Engineer: The target is a YolD-like protein from Oceanobacillus: MQKPVLDLDQLEYNGSMIYDAHKQRREVRIKYFDNEFKEITCSIIKPMSVWDMDIKCSNSEGEIEMPFNWVVQVESV
The starting antibody Fv, with VH and VL each numbered sequentially, is: VH: QITLKESGPTLVKPTQTLTLTCTFSGFSLSTSPVTVSWIRQPPGKALEWLALISAKDVKRNNPSLKSRLTVTKDTSKNQVVLTMTNMDPVDTATYYCARVKDIKGIDYWGQGTLVTVSS VL: DIQMTQSPSSLSTSVGDRVTITCRASQGIIGYLAWYQQKPGKAPKLLIYEADILESGVASRFSGSGSGTDFTFTISSLQPEDVATYFCQQSSSREITFGQGTKLEIK

This is the structural model for those sequences.
């Protein structure tokens, strides 16, 4: 399977959704690509920053940290 | 008690290379990985971000100074080093190293060291 | 290249007054905006991060707000110890930029 290539608008939207969910303490559904498409519903504990291109999220199963460039889509729950 | 201390020359001649070392006390760069940034402030002027090295060794340089700056980290010595080439009198400033923590911004600053560039 | 423009460049007002300082970004930013206080001869001190979150140990008279391009820093009731220069700082996915500063004095 190939990783989808996101345009700049989608990357900005994904970043904004993650930041907004973090600020509002709202859960999101993250679709991401890690050798295959995967999905997680989680709270954002660390959104992306200029020096750390990873995000960290958590749910009842634990914490996961992933590179922002794995994120394909972010949806409201 | 976390401290950062800048060390290096306080007087540099034009065209020389400046090397500054930031030494950390009160935590370990190897066990508590954080982003370290270099920032300068010319006398009476605004702060200018120079460069950083992230907890994951990602390096970022100010685009206007990119080719002049090198940042490296030596976790065994608990140190981060800035090298800035081709110094000029306009580079006279107080140089700070700083710890950047996640989305919080800069939570610890060194005391700063004034570097004067003159003949 | 994101520029941060602060307004005003200087301000002189009275103890107890409300102080408002603004930062405007040259383009929309994702909200890692911080505010710093710097007293003469000292390194800056972090007051506010993520535009509106007060740093631990910072007095409650300080606050921040804003998003996108327009950000505001407020001191609800100016105290003598608040004489300083105040800076905003943005962190985007590409660079870190500081505002030029606002020098705050008491009449």

Analyst: All structures and binding outcomes here are computed predictions rather than measurements.

Engineer: Would a mutant with VH V58N and VL R94I bind more weakly than the starting design, or more strongly?

Analyst: More strongly, the prediction says, so it becomes the incumbent. In CDR-H2, VH V58 only grazes target W51, whereas asparagine hydrogen-bonds to that residue's backbone and to target D52. In CDR-L3, VL R94 brushes target V50, while isoleucine makes a backbone hydrogen bond to target W51. VH S54 and K56 also gain hydrogen bonds to target D52. Either substitution could be responsible.

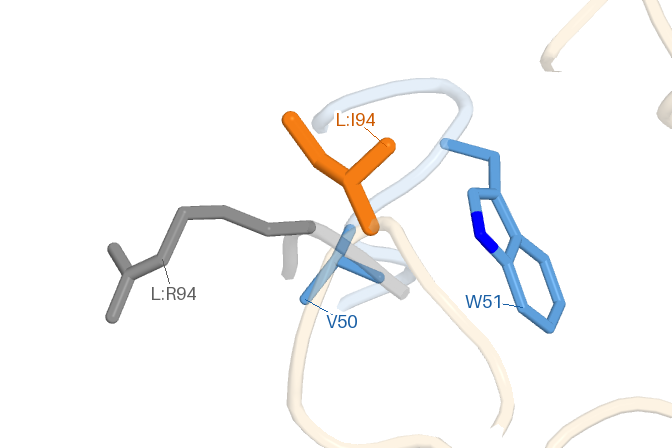
VL R94I beside target V50 and W51, with the old binder laid onto the new pose, the old side chain gray, the new orange and the target blue. Throughout, dashed lines are the polar contacts of just the one model drawn; the discussion ignores those that don't recur across predictions.

Engineer: How do VL I94R and I96M change binding?

Analyst: They leave predicted binding about as it is, and the incumbent stays. The restored arginine keeps the backbone hydrogen bond to target W51, and methionine lies against that tryptophan as isoleucine does. This hints that the previous gain owes little to VL I94.

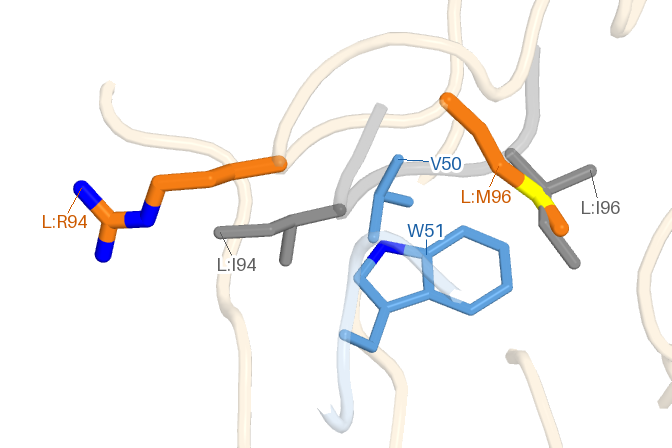
VL I94R and I96M beside target V50 and W51.

Engineer: Do VH V100P and VL S93P improve, impair or maintain binding?

Analyst: They are predicted to impair it severely, so both are dropped. In the incumbent, VH V100 in CDR-H3 rests against target W51, and VL S93 skims target V50 and W51. The mutant has no reliable pose. Proline restricts the backbone and may distort either loop.

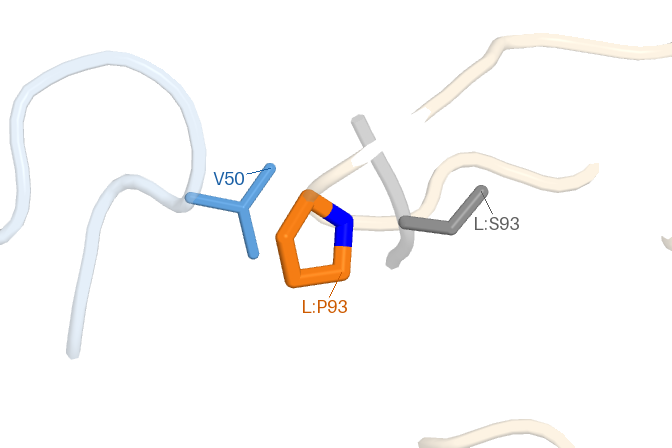
VL S93P near target V50, laid onto the earlier design's pose.

Engineer: Would VH K56R with VL D52K bind more weakly or more strongly?

Analyst: Far more weakly, by prediction, and the incumbent stands. VH K56 forms salt bridges with target D54 and E65, and VL D52 in CDR-L2 forms one with target K23. The mutant cannot be placed confidently. Repulsion between VL K52 and target K23 is plausible, though the arginine may also contribute.

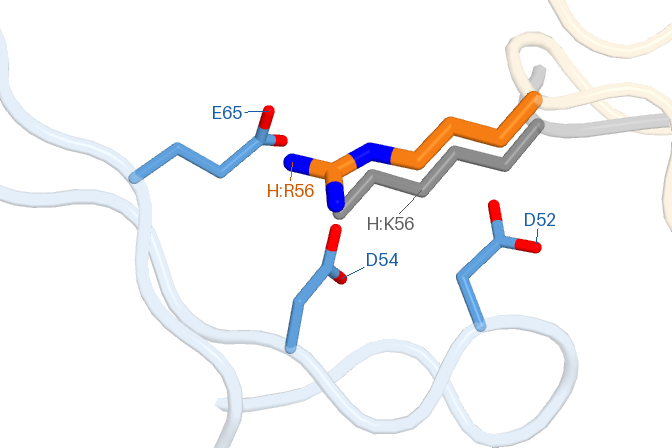
VH K56R near target D52, D54 and E65, laid onto the earlier design's pose.

Engineer: What do VH I103P and VL I30L do to binding?

Analyst: They boost predicted binding greatly, and both are carried forward. VH I103 contacts target H22 and P47, while proline keeps only P47. In CDR-L1, VL I30 has no persistent contact, but leucine settles against S16 and Y19 on the target helix. VL E50 trades a salt bridge with target K23 for a hydrogen bond to target Y19. Better helix packing, a stiffer CDR-H3 or both could explain the gain.

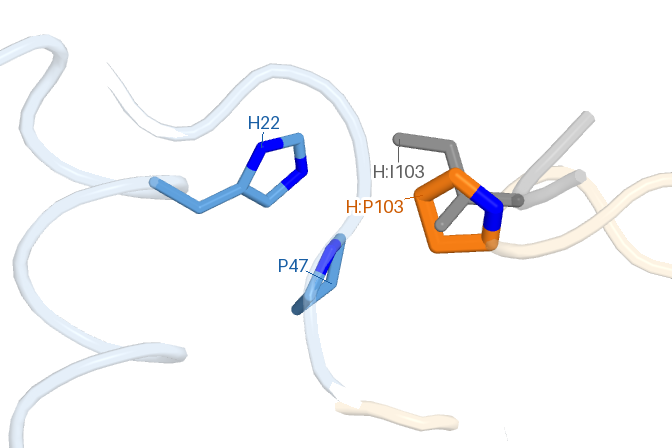
VH I103P beside target H22 and P47.

Engineer: What is your estimate for VH K56F with VH P103L?

Analyst: Binding is expected to suffer badly, so neither is kept. Leucine retains target P47 and adds Y19. Phenylalanine, however, loses the lysine's contacts with target D52, D54 and E65, and VH S54 and N58 lose their hydrogen bonds too. An uncharged ring probably suits this acidic patch poorly.

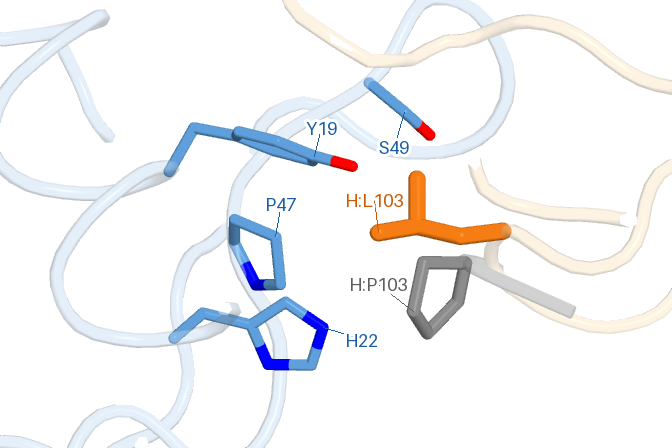
VH P103L among target Y19, H22, P47 and S49.

Engineer: Would VH N58E with VL S91I be weaker or stronger than the incumbent?

Analyst: Much weaker, as modelled, and it is set aside. Isoleucine packs against target W51, which VL S91 only brushes, but glutamate loses the asparagine's hydrogen bonds. Those from VH S54 to target D52 and from VH R60 to the target W51 backbone also disappear. Target D52 may repel the added negative charge.

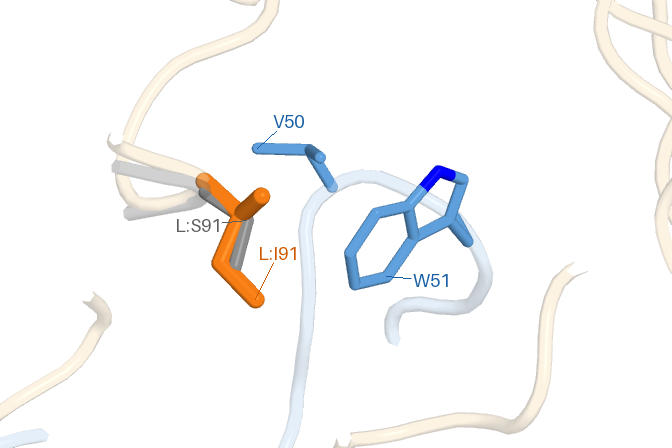
VL S91I beside target V50 and W51.

Engineer: How does binding respond to VH S54R, N58D and D102Q with VL L30K?

Analyst: It erodes sharply in the prediction, so the incumbent remains. VH R54 exchanges serine's hydrogen bond to target D52 for contacts with target V50 and W51. VH D58 loses the asparagine's hydrogen bonds, and VH K56 lets go of target D52 and E65. VH Q102 keeps target K46 and S49 and adds W51, while VL K30 still meets target S16 and Y19. The losses cluster in CDR-H2, suggesting the trouble lies there.

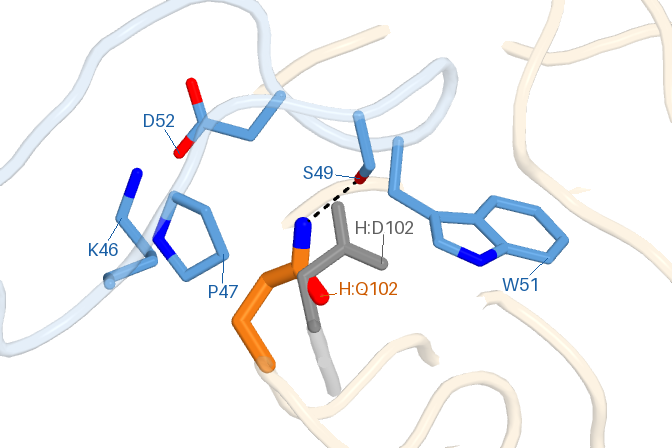
VH D102Q among target K46, P47, S49, W51 and D52.

Engineer: Do VH S54E and R60V with VL Y32F and I53W help, hurt or make no difference?

Analyst: They are expected to hurt binding greatly, and none is retained. In the incumbent, VH S54 hydrogen-bonds to target D52, VH R60 to the target W51 backbone, and VL Y32 to the target M48 backbone. VL I53 hardly reaches target K23. Valine and phenylalanine lack hydrogen-bonding side chains, but without a trustworthy pose the cause stays uncertain.

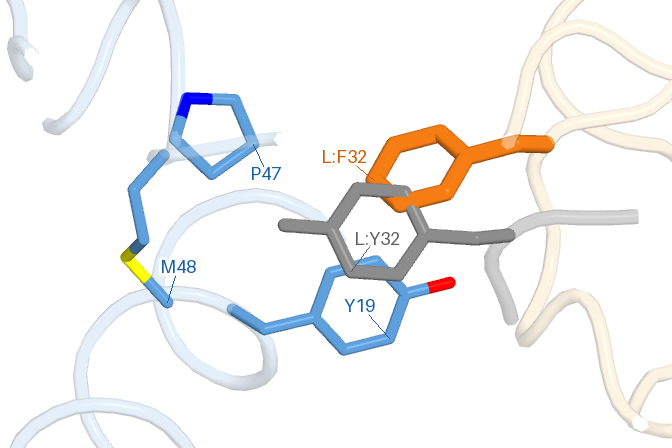
VL Y32F beside target Y19, P47 and M48.

Engineer: Would VH T35I with VH N58K bind more weakly or more strongly?

Analyst: Probably neither; the predictions are roughly equal, and the incumbent stays. In CDR-H1, isoleucine contacts target W51 as threonine does. Lysine loses the asparagine's hydrogen bonds, while salt bridges appear from VH K56 to target D52 and from VH D102 to target K46. These may compensate, so VH N58 looks replaceable.

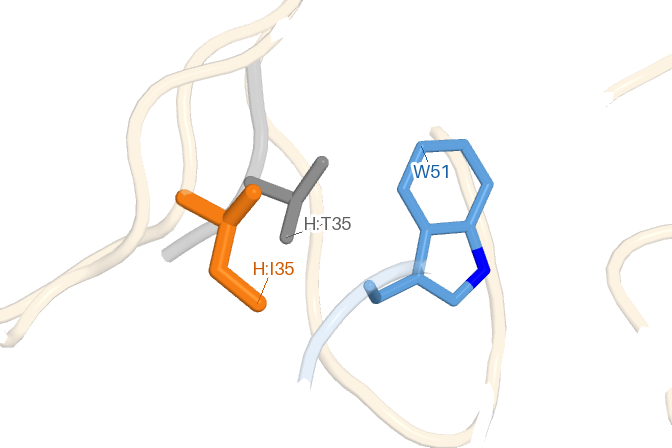
VH T35I beside target W51.

Engineer: Briefly, what is the effect of VL Y32W, D52N, S91T and S92T?

Analyst: Predicted binding falls steeply, and the mutant is discarded. VL Y32 normally nestles against target Y19 and P47 while bonding to the M48 backbone, and both serines lightly touch target V50. No dependable pose emerges. Tryptophan may be too bulky, and asparagine cannot preserve the salt bridge to target K23.

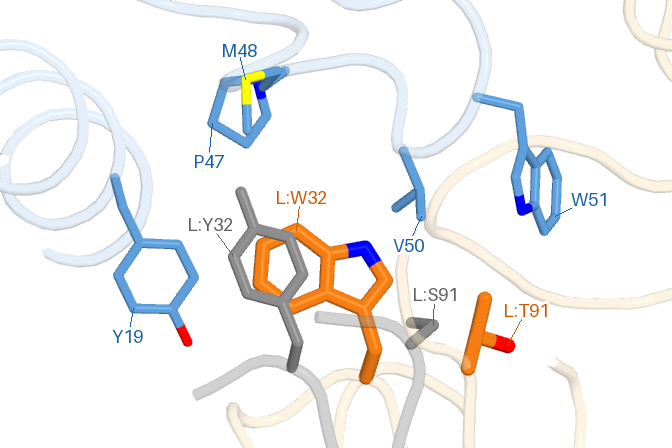
VL Y32W and S91T with target Y19, P47, M48, V50 and W51.

Engineer: Do VH V100I and K104Y with VL E95Q and I96M improve, impair or maintain binding?

Analyst: They improve it in the prediction, giving a new incumbent. VH K104 has no lasting contact, whereas tyrosine lies against target P47. VH I100 and VL M96 contact target W51 like their predecessors, and VL 95 stays unengaged. VH R60 gains packing with W51 as VH N58 loses its bond to that backbone. Aromatic rings pair well with proline, so tyrosine is a plausible contributor, though it is not isolated.

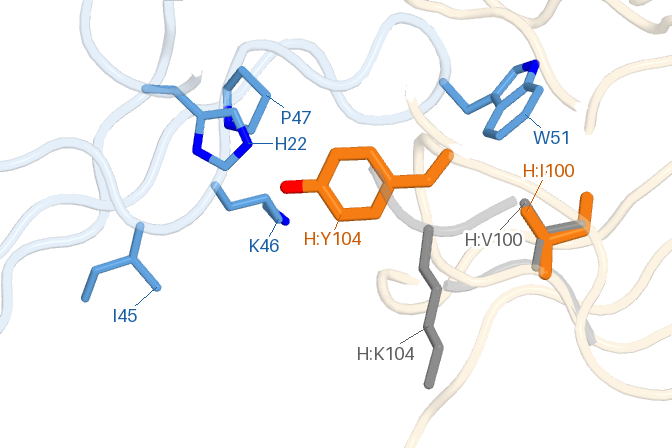
VH K104Y and V100I with target H22, I45, K46, P47 and W51.

Engineer: Would VH K101D with VL I53T bind more weakly or more strongly?

Analyst: More strongly, as computed, and both join the incumbent. Their own contacts do not explain it: VH 101 makes no stable contact before or after, and VL 53 still only grazes target K23. However, VH P103 gains target K46 and M48, and VH Y104 hydrogen-bonds to the target I45 backbone, suggesting that CDR-H3 seats better.

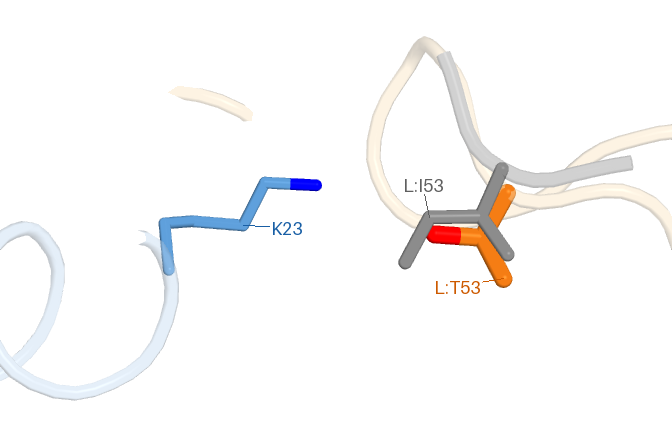
VL I53T beside target K23.

Engineer: How do VH Y104N and VL L30N alter binding?

Analyst: They weaken modelled binding, so the incumbent holds. VH N104 loses tyrosine's bond to target I45 and most of its contact with P47. VL N30 keeps target Y19 but loses S16, and VL E50 loses its bond to target Y19. Small polar side chains probably cover these surfaces less well.

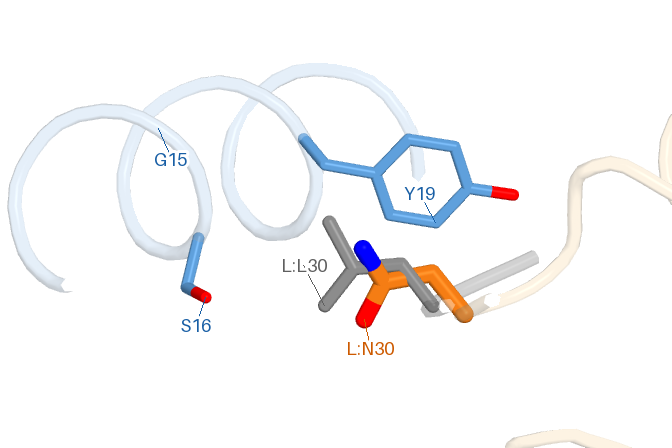
VL L30N beside target G15, S16 and Y19.

Engineer: What is your estimate for VH K56R with VH D102S?

Analyst: A large predicted loss of binding, so neither is adopted. Arginine keeps the lysine's contacts and adds a salt bridge to target E65. Serine retains target W51 and removes a like charge near target D52, but loses target S49. VH P103 also loses target K46 and M48, and VL E50 its bond to target Y19. With new contacts elsewhere too, including VH D101 to target K46, the size of the drop is not clearly explained.

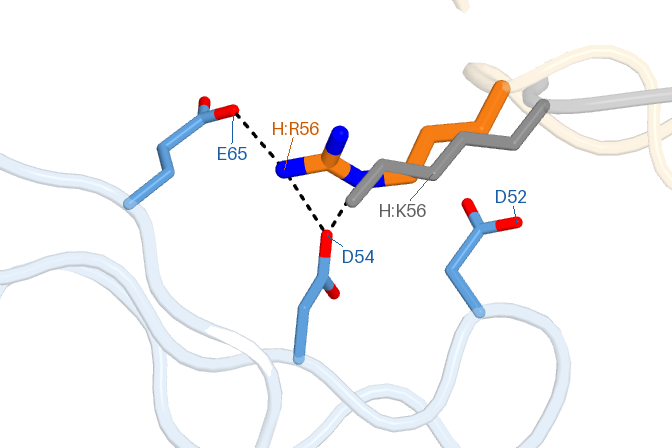
VH K56R beside target D52, D54 and E65.

Engineer: Which design is best overall?

Analyst: The one carrying VH V58N, V100I, K101D, I103P and K104Y with VL I30L, I53T, R94I, E95Q and I96M. It has a confidently modelled interface and is predicted to bind far better than the start: VH: QITLKESGPTLVKPTQTLTLTCTFSGFSLSTSPVTVSWIRQPPGKALEWLALISAKDNKRNNPSLKSRLTVTKDTSKNQVVLTMTNMDPVDTATYYCARIDDPYGIDYWGQGTLVTVSS VL: DIQMTQSPSSLSTSVGDRVTITCRASQGILGYLAWYQQKPGKAPKLLIYEADTLESGVASRFSGSGSGTDFTFTISSLQPEDVATYFCQQSSSIQMTFGQGTKLEIK

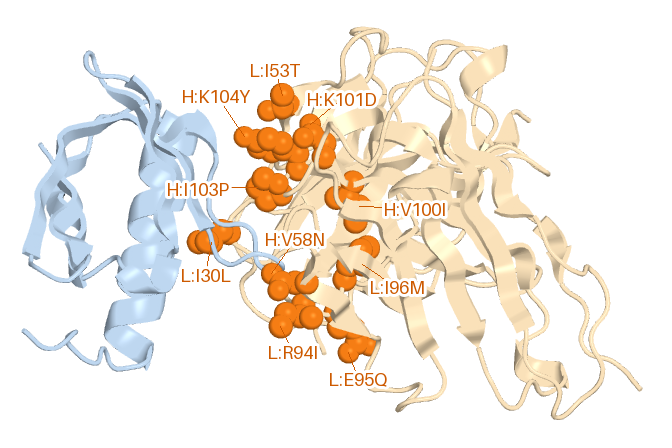
The final complex, with the target pale blue, the binder pale orange and side chains that differ from the start as orange spheres.

Engineer: What does this target want from a binder?

Analyst: The predictions favor nonpolar packing around target W51, from VH L52, VH I100, VL I94 and VL M96. They favor proline at VH 103 and tyrosine at VH 104 against target P47. Along the target helix, they favor leucine at VL 30 and tyrosine at VL 32 against Y19, with acidic VL E50 and D52 facing H22 and K23. The target's acidic patch suits lysine at VH 56, flanked by hydrogen-bond donors such as VH S54 and N58, while VH D102 engages target S49.

They disfavor replacing VH K56, even with arginine, putting acids at VH 58, removing the charge at VL 52, changing VH S54 or VL Y32, and placing proline at VH 100 or VL 93. Each of those substitutions comes with others, so these cautions remain inferences.